The target is a DUF4279 domain-containing protein from Gimesia, or possibly one domain of it: MSTTNWCEIYVDGNISCQALAEEVIAITNAKNAHSYNGRRWEVSTTVLSIDVERNQNQKYSSIWSRISAWWRNEKVADDEFLFYPLVISAEPNHESVYKEYKDLIAQIIQRIKCLGLRFALVADFEVE

The starting binder is a nanobody of 124 residues: QVQLVESGGGSVQAGGSLRLSCAASGSVSLSGIAAWFRQAPGKGREGVAVIFGGTYYADAVKGRFTISQDNAKNTLYLQMNSLKPEDTAMYYCAAPRGGDGVIYLFGERGYAYWGQGTQVTVSS

Backbone model:
């Protein structure tokens, strides 16, 4: 389990979960895509499996942390991207498709940039 | 102004154990992504263990090292058991800055805050 070439892309901006899933479907040329209760889109091909869903992380988990930062006029240290509203989670299907998989992830990131959206990629592999 | 401070390093014989600590202060939070890296002489700095929701380990240390955190103390730990001479390295605590970008879990890219390191020496 050390490296499976998985990644997560946290996305923020003026885009719905459905619209982001449609971009992913188009880039991957996926024919198998499902919406589960409108909150999660599962997209799969012979190369990869992708979930597009709303992020469920909570910002400022403790009211005491927020009060303390306010009193000190401190900027709270942030992994702000963890609270971006949308998350794309991806894994390759097997080792033989790693190159094609990584190319598709790079294309997804390029599209997100073209749409003017903010994002952060967290991966256990390098994306070119 | 960012402060990550490692402690707990030292010399130990093969098969021994050490526990490293990393205290974060100021605006640095270890509650999101936080990691231990190491750098052996003449080698690049490599990721050893990462917390990001779950825990993730480099193959060389899996089963022997355990990363954990205490968010109330803003402190990251690395329990190192069954130590080997090849574990000899300077060990660093690291965390990303927020915002957009790319974070490679076991690579330096994306980690903005680094401590000064603590030396671990394992003798045969």
């Amino acid at each position: 389990m050390s490296t499976t070439n998985w990644c997560e892309i946290y996305v923020d901006g003026n885009i719905s979960c459905q619209a982001l899933a449609e971009e992913v479907i188009a880039i991957t040329n996926a024919k198998n895509a499902h919406s589960y209760n409108g909150r999660r889109w599962e997209v799969s091909t012979t190369v990869l499996s992708i979930d597009v869903e709303r992020n469920q992380n909570q910002k400022y988990s403790s009211i005491w942390s927020r009060i303390s930062a306010w009193w000190r006029n401190e900027k709270v240290a942030d992994d702000e991207f963890l609270f971006y509203p949308l998350v794309i989670s991806a894994e390759p299907n097997h080792e033989s498709v790693y190159k094609e998989y990584k190319d598709l992830i790079a294309q997804i990131i390029q599209r997100i940039k073209c749409l003017g959206l903010r994002f952060a990629l967290v991966a256990d592999f390098e994306v070119e | 102004q960012v402060q990550l401070v490692e402690s707990g390093g030292g010399s130990v014989q093969a098969g021994g154990s050490l526990r490293l600590s990393c205290a974060a202060s100021g605006s640095v939070s270890l509650s999101g992504i936080a990691a231990w890296f190491r750098q052996a002489p003449g080698k690049g700095r490599e990721g050893v263990a990462v917390i990001f929701g779950g825990t993730y380990y480099a193959d060389a240390v899996k089963g022997r090292f355990t990363i954990s955190q205490d968010n109330a103390k803003n402190t990251l730990y690395l329990q190192m058991n069954s130590l080997k001479p090849e574990d000899t390295a300077m060990y660093y605590c690291a965390a990303p800055r927020g915002g957009d970008g790319v974070i490679y879990l076991f690579g330096e890219r994306g980690y903005a805050y680094w401590g000064q390191g603590t030396q671990v020496t394992v003798s045969s």

Residues are numbered sequentially along each chain, not by an antibody scheme. Nothing here is measured: every structure and every effect on binding is a prediction.

The site combines target strands with neighbouring loops and a helical patch around Phe81. The binder's CDR3 runs along the target's Phe119 to Ala123, making backbone hydrogen bonds through Gly101, Ile103 and Leu105. From CDR2, Phe52 rests against the target's Trp6, Glu8, Tyr10, Leu82 and Val122. Each mutant is built on the best design so far, the incumbent, and compared with it.

The first mutant has lysine in place of Gly53, in CDR2, and one would expect it to bind more tightly than the starting design. Glycine makes no lasting contact, whereas lysine forms a salt bridge with the target's Glu8, the likely source of the gain. The binder's Phe106 also settles against the target's Met1. This mutant becomes the incumbent.

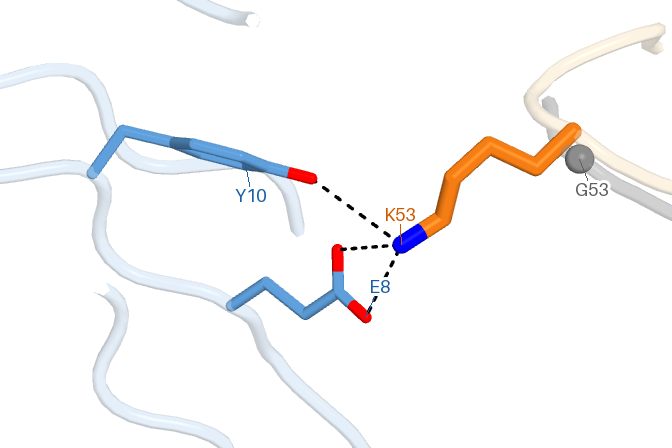
Lysine in place of Gly53, near the target's Glu8 and Tyr10, with the old residue gray, the new one orange and target residues blue. Each close-up shows one of several predicted models, with close polar atoms joined by dashes; the description keeps to bonds found in a majority of the models.

With glycine in place of Phe106, in CDR3, predicted binding seems weaker than the incumbent's. The phenyl ring lies against the target's Met1, which glycine only grazes. New contacts elsewhere with the target's Met1 and Asp78 apparently cannot make up for the ring, so Phe106 stays.

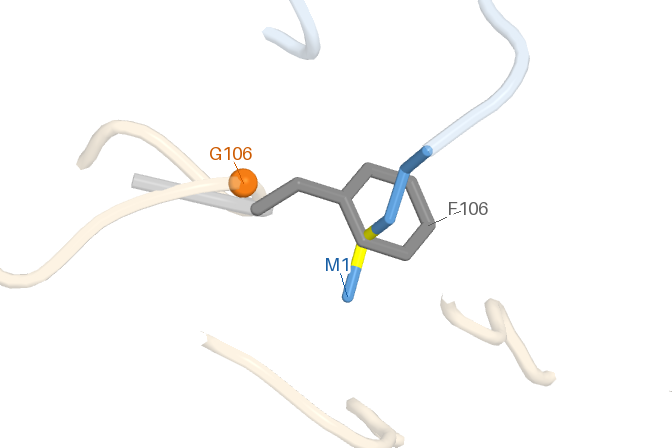
Glycine in place of Phe106, with the target's Met1.

When threonine is introduced in place of Leu105, in CDR3, predicted binding declines. Threonine keeps the backbone bond to the target's Ala123 and the contact with Trp6, but it no longer reaches Val122, nor does the binder's Ile33. A shorter, more polar side chain probably covers this hydrophobic patch less well. Leucine is retained.

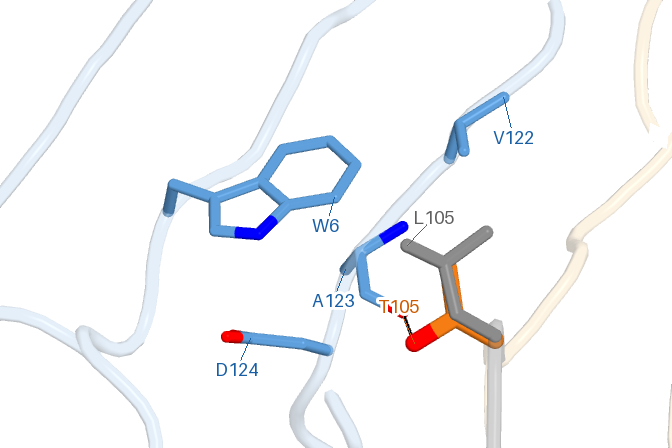
Threonine in place of Leu105, with the target's Trp6, Val122, Ala123 and Asp124.

One would expect methionine in place of Val102, in CDR3, to tighten binding. Valine touches only the target's Leu121, while the longer, flexible methionine also reaches Ile109 and Phe119, presumably burying more nonpolar surface. The binder's Tyr104 gains contact with Leu121 too. The substitution is carried forward alongside Lys53.

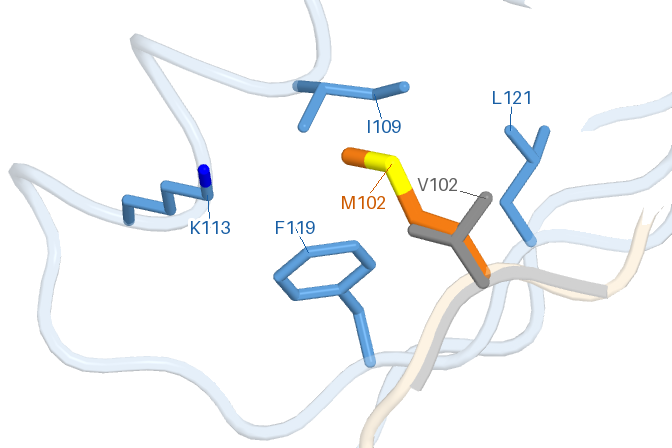
Methionine in place of Val102, with the target's Ile109, Lys113, Phe119 and Leu121.

For aspartate in place of Ser27, in CDR1, computed binding seems level with the incumbent's. Simple contact with the target's Lys75 becomes a salt bridge, but the binder's Tyr113 loses a hydrogen bond to the target's Asp78. The two effects may cancel, and Ser27 remains.

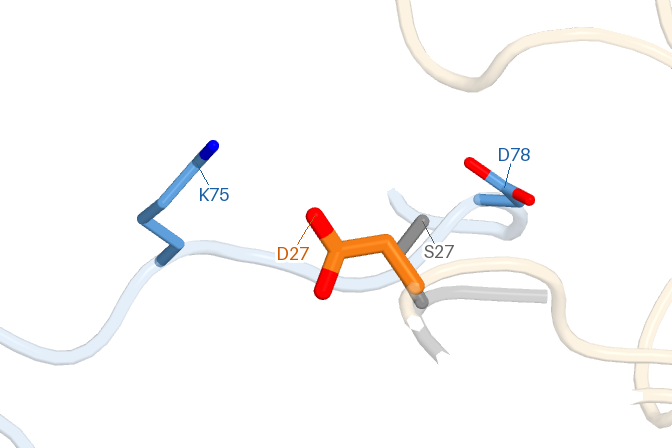
Aspartate in place of Ser27, with the target's Lys75 and Asp78.

When isoleucine goes in place of Gly101, in CDR3, modelled binding declines. Glycine makes backbone hydrogen bonds to both Phe119 and Leu121 of the target. Isoleucine adds packing against Phe81 and Ala120 but loses the Phe119 bond, and the binder's Asp100 leaves the target's Arg118. The strand pairing appears to be worth more than the added packing, and glycine stays.

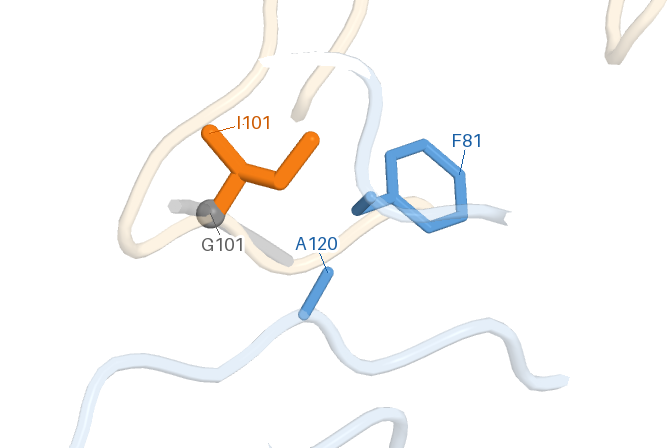
Isoleucine in place of Gly101, with the target's Phe81 and Ala120.

One would expect the mutant with serine in place of Tyr104, in CDR3, to bind about as tightly as the incumbent. Tyrosine lies against the target's Leu121, Phe125 and Glu126. Serine gives up that packing but hydrogen bonds to the backbone of Phe125 and Val127, apparently an even exchange. The incumbent is unchanged.

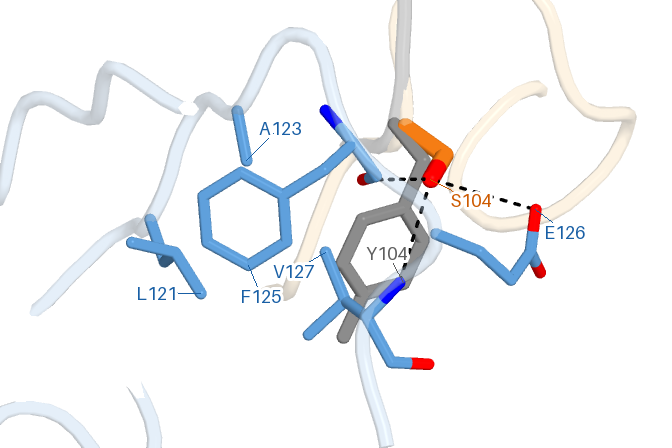
Serine in place of Tyr104, with the target's Leu121 and Phe125 to Val127.

With leucine in place of Tyr104, predicted binding seems weaker. Leucine touches the target's Asp124, Phe125 and Glu126, so it brings a side chain that cannot hydrogen bond to a largely acidic loop. The binder's Met102 also loses the target's Ile109 and Phe119. Either change could be responsible, and the mutant is set aside.

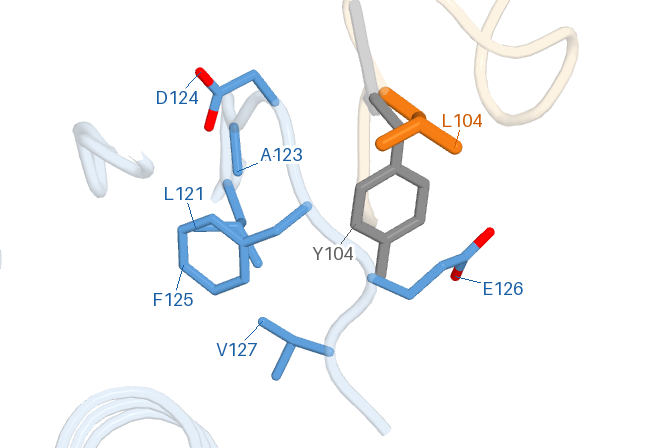
Leucine in place of Tyr104, with the target's Leu121 and Ala123 to Val127.

When histidine is put in place of Tyr104, predicted binding holds steady. It touches the same three target residues as leucine but adds a hydrogen bond to Glu126. Tyrosine, serine and histidine all carry a polar group, which suggests that polarity matters more here than size. Tyrosine is kept.

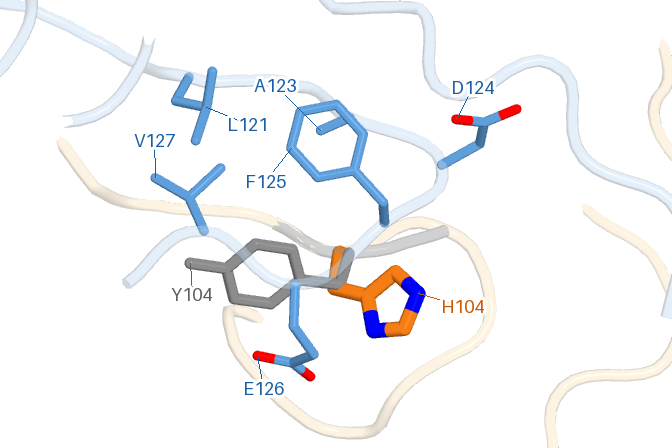
Histidine in place of Tyr104, with the target's Leu121 and Ala123 to Val127.

One would expect glutamine in place of Ser29, in CDR1, to leave binding about the same. Serine brushes the target's Ala77 and Asp79, and glutamine just as lightly brushes Lys75 and Asp78. A few contacts lapse elsewhere without evident cost. The position looks peripheral, and the incumbent stands.

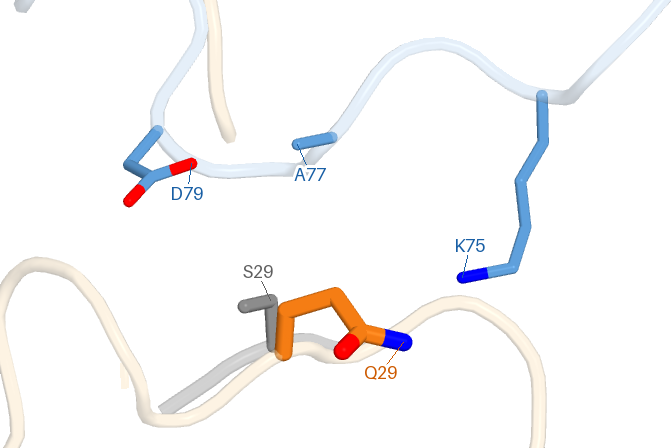
Glutamine in place of Ser29, with the target's Lys75, Ala77 and Asp79.

For tryptophan in place of Gly101, computed binding seems far weaker. The indole presses against the target's Phe81, Phe119 and Ala120, yet the backbone bond to Phe119 is lost, as with isoleucine. The binder's Asp100 and Asp59 also lose their holds on the target's Arg118 and N-terminus, respectively. The large ring probably forces the binder out of position, and it is not adopted.

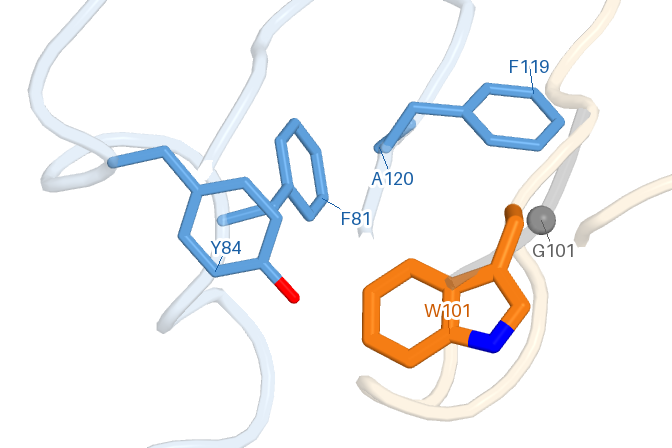
Tryptophan in place of Gly101, with the target's Phe81, Tyr84, Phe119 and Ala120.

When methionine in place of Gly101 is combined with valine in place of Met102, predicted binding falls sharply. Met101 lies against the target's Phe81 and Ala120 and lacks the backbone bond to Phe119, while Val102 gives up Ile109 and Phe119. Both plausibly contribute, since one repeats an unfavorable pattern and the other reverses an earlier gain. Neither is kept.

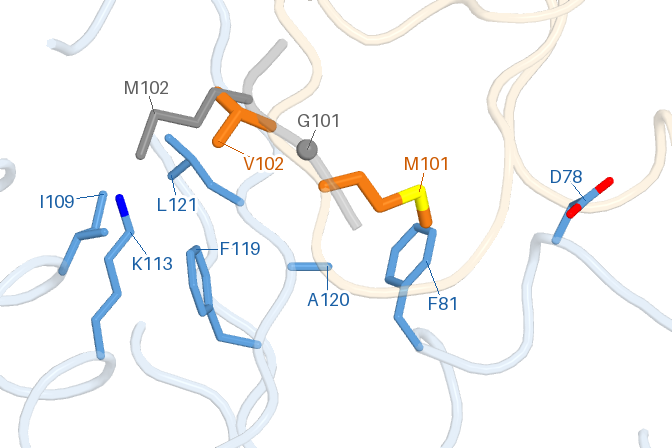
Methionine in place of Gly101 and valine in place of Met102, with the target's Phe81, Ile109 and Phe119 to Leu121.

One would expect methionine in place of Phe52 to weaken binding. In the incumbent, the ring touches the target's Trp6, Tyr10, Leu82 and Val122, and methionine retains only Val122. Hydrophobicity alone appears insufficient where a broad, flat ring can bridge several side chains. Phe52 stays.

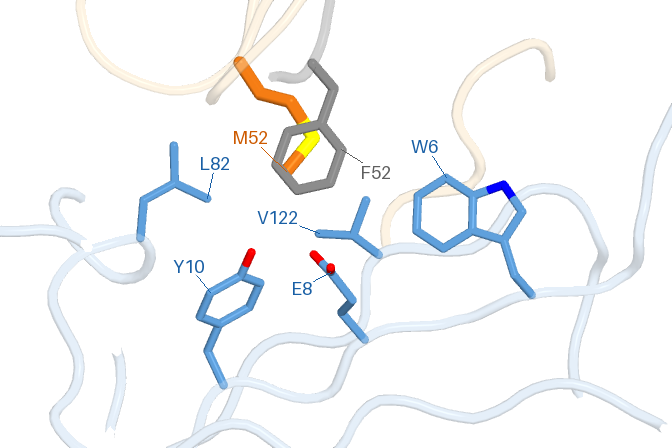
Methionine in place of Phe52, with the target's Trp6, Glu8, Tyr10, Leu82 and Val122.

With tryptophan in place of Phe106 and glycine in place of Arg109, both in CDR3, predicted binding seems stronger. Tryptophan keeps the contact with the target's Met1 and extends to Asp124. Arginine only skims the target's Glu126 and Val127, and glycine makes no lasting contact. Nearby, the binder's Met102 trades the target's Ile109 for Val127. The larger ring may help, but neither substitution is tested alone, so the credit cannot be divided. Both enter the incumbent.

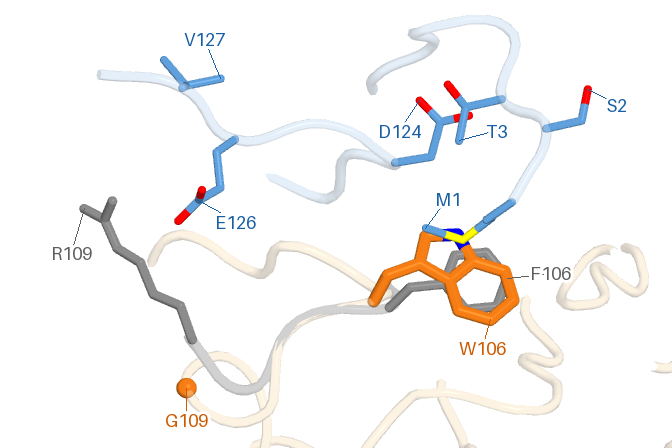
Tryptophan in place of Phe106 and glycine in place of Arg109, with the target's Met1, Asp124, Glu126 and Val127.

When glutamine is introduced in place of Leu105, modelled binding declines. It preserves the backbone bond to the target's Ala123 and still touches Trp6 and Asp124, but loses packing against Val122 and Ala123. Two polar replacements have now given up Val122, which supports a need for a nonpolar side chain here. Leucine remains.

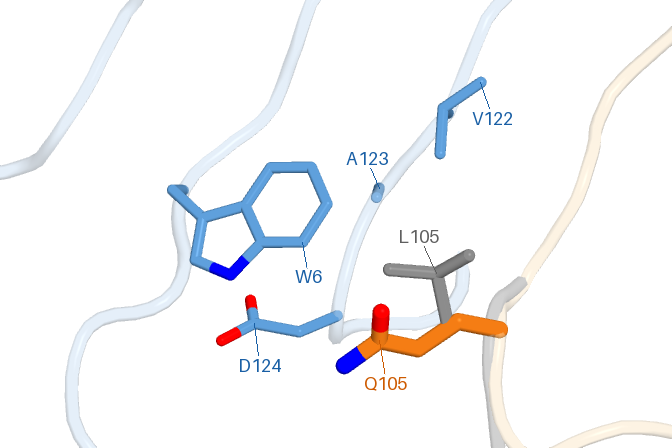
Glutamine in place of Leu105, with the target's Trp6, Val122, Ala123 and Asp124.

One would expect valine in place of Phe52 to weaken binding greatly. It scarcely reaches the target's Trp6 and Val122 and loses Tyr10 and Leu82 altogether. The binder's Lys53 also loses a hydrogen bond to Tyr10, and its Gly98 loses backbone bonds to the target's Glu80 and Phe81. The ring, which is retained, may therefore help seat both CDR2 and CDR3.

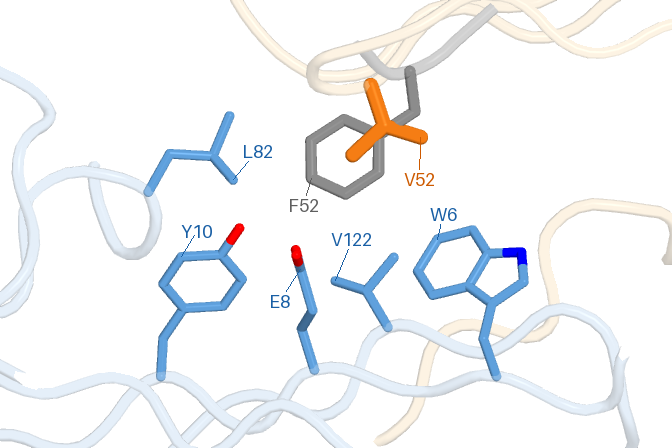
Valine in place of Phe52, with the target's Trp6, Glu8, Tyr10, Leu82 and Val122.

For asparagine in place of Gly101, computed binding seems level with the incumbent's. Unlike isoleucine, tryptophan and methionine, it preserves the backbone bonds to both Phe119 and Leu121 of the target. The requirement thus appears to be intact strand pairing, which a small polar side chain can allow. With no gain, glycine stays.

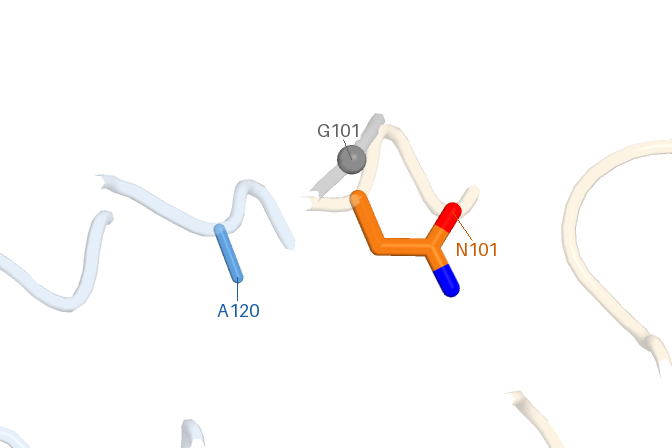
Asparagine in place of Gly101, with the target's Ala120.

When arginine is put in place of Ser31, in CDR1, predicted binding holds steady. Serine has only a glancing contact with the target's Asp79, and arginine finds no lasting partner despite that nearby negative charge. The substitution is not carried forward.

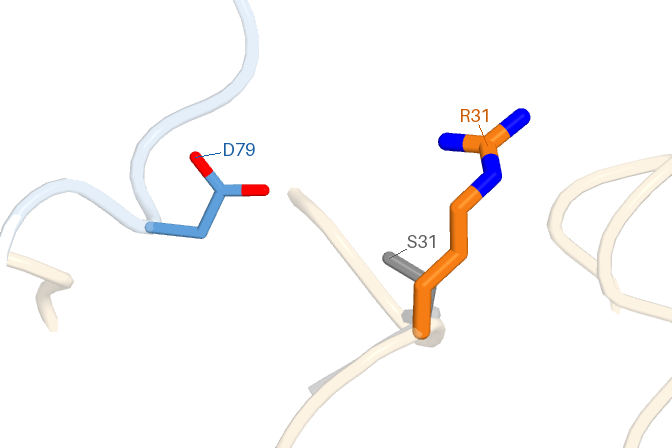
Arginine in place of Ser31, with the target's Asp79.

The best design overall carries Lys53, Met102, Trp106 and Gly109. Its modelled interface is a confident one, and it is predicted to bind far more tightly than the starting nanobody.

Its sequence is: QVQLVESGGGSVQAGGSLRLSCAASGSVSLSGIAAWFRQAPGKGREGVAVIFKGTYYADAVKGRFTISQDNAKNTLYLQMNSLKPEDTAMYYCAAPRGGDGMIYLWGEGGYAYWGQGTQVTVSS

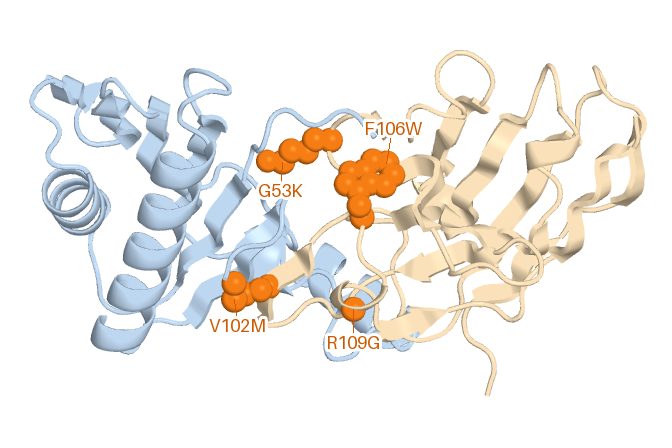
The whole final complex, with the target pale blue, the binder pale orange and the side chains that differ from the start as orange spheres.

The predictions favor a binder whose CDR3 pairs with the target strand from Phe119 to Ala123, through the backbone of positions 101, 103 and 105. Position 101 suits glycine or asparagine, and bulky hydrophobic residues that break its bond to Phe119 are best avoided. Position 102 favors methionine over valine, reaching the target's Phe119 and Leu121. The patch around the target's Trp6 and Val122 favors an aromatic ring at binder position 52 and leucine at 105, and is poorly served by smaller residues at the former or polar ones at the latter.

Around this core, the predictions favor lysine at 53 opposite the target's Glu8, and an aromatic residue at 106 against the target's Met1, with tryptophan tested only alongside Gly109. Position 104 accepts tyrosine, serine or histidine more readily than leucine. The charged and polar substitutions tried at CDR1 positions 27, 29 and 31 offer no predicted advantage.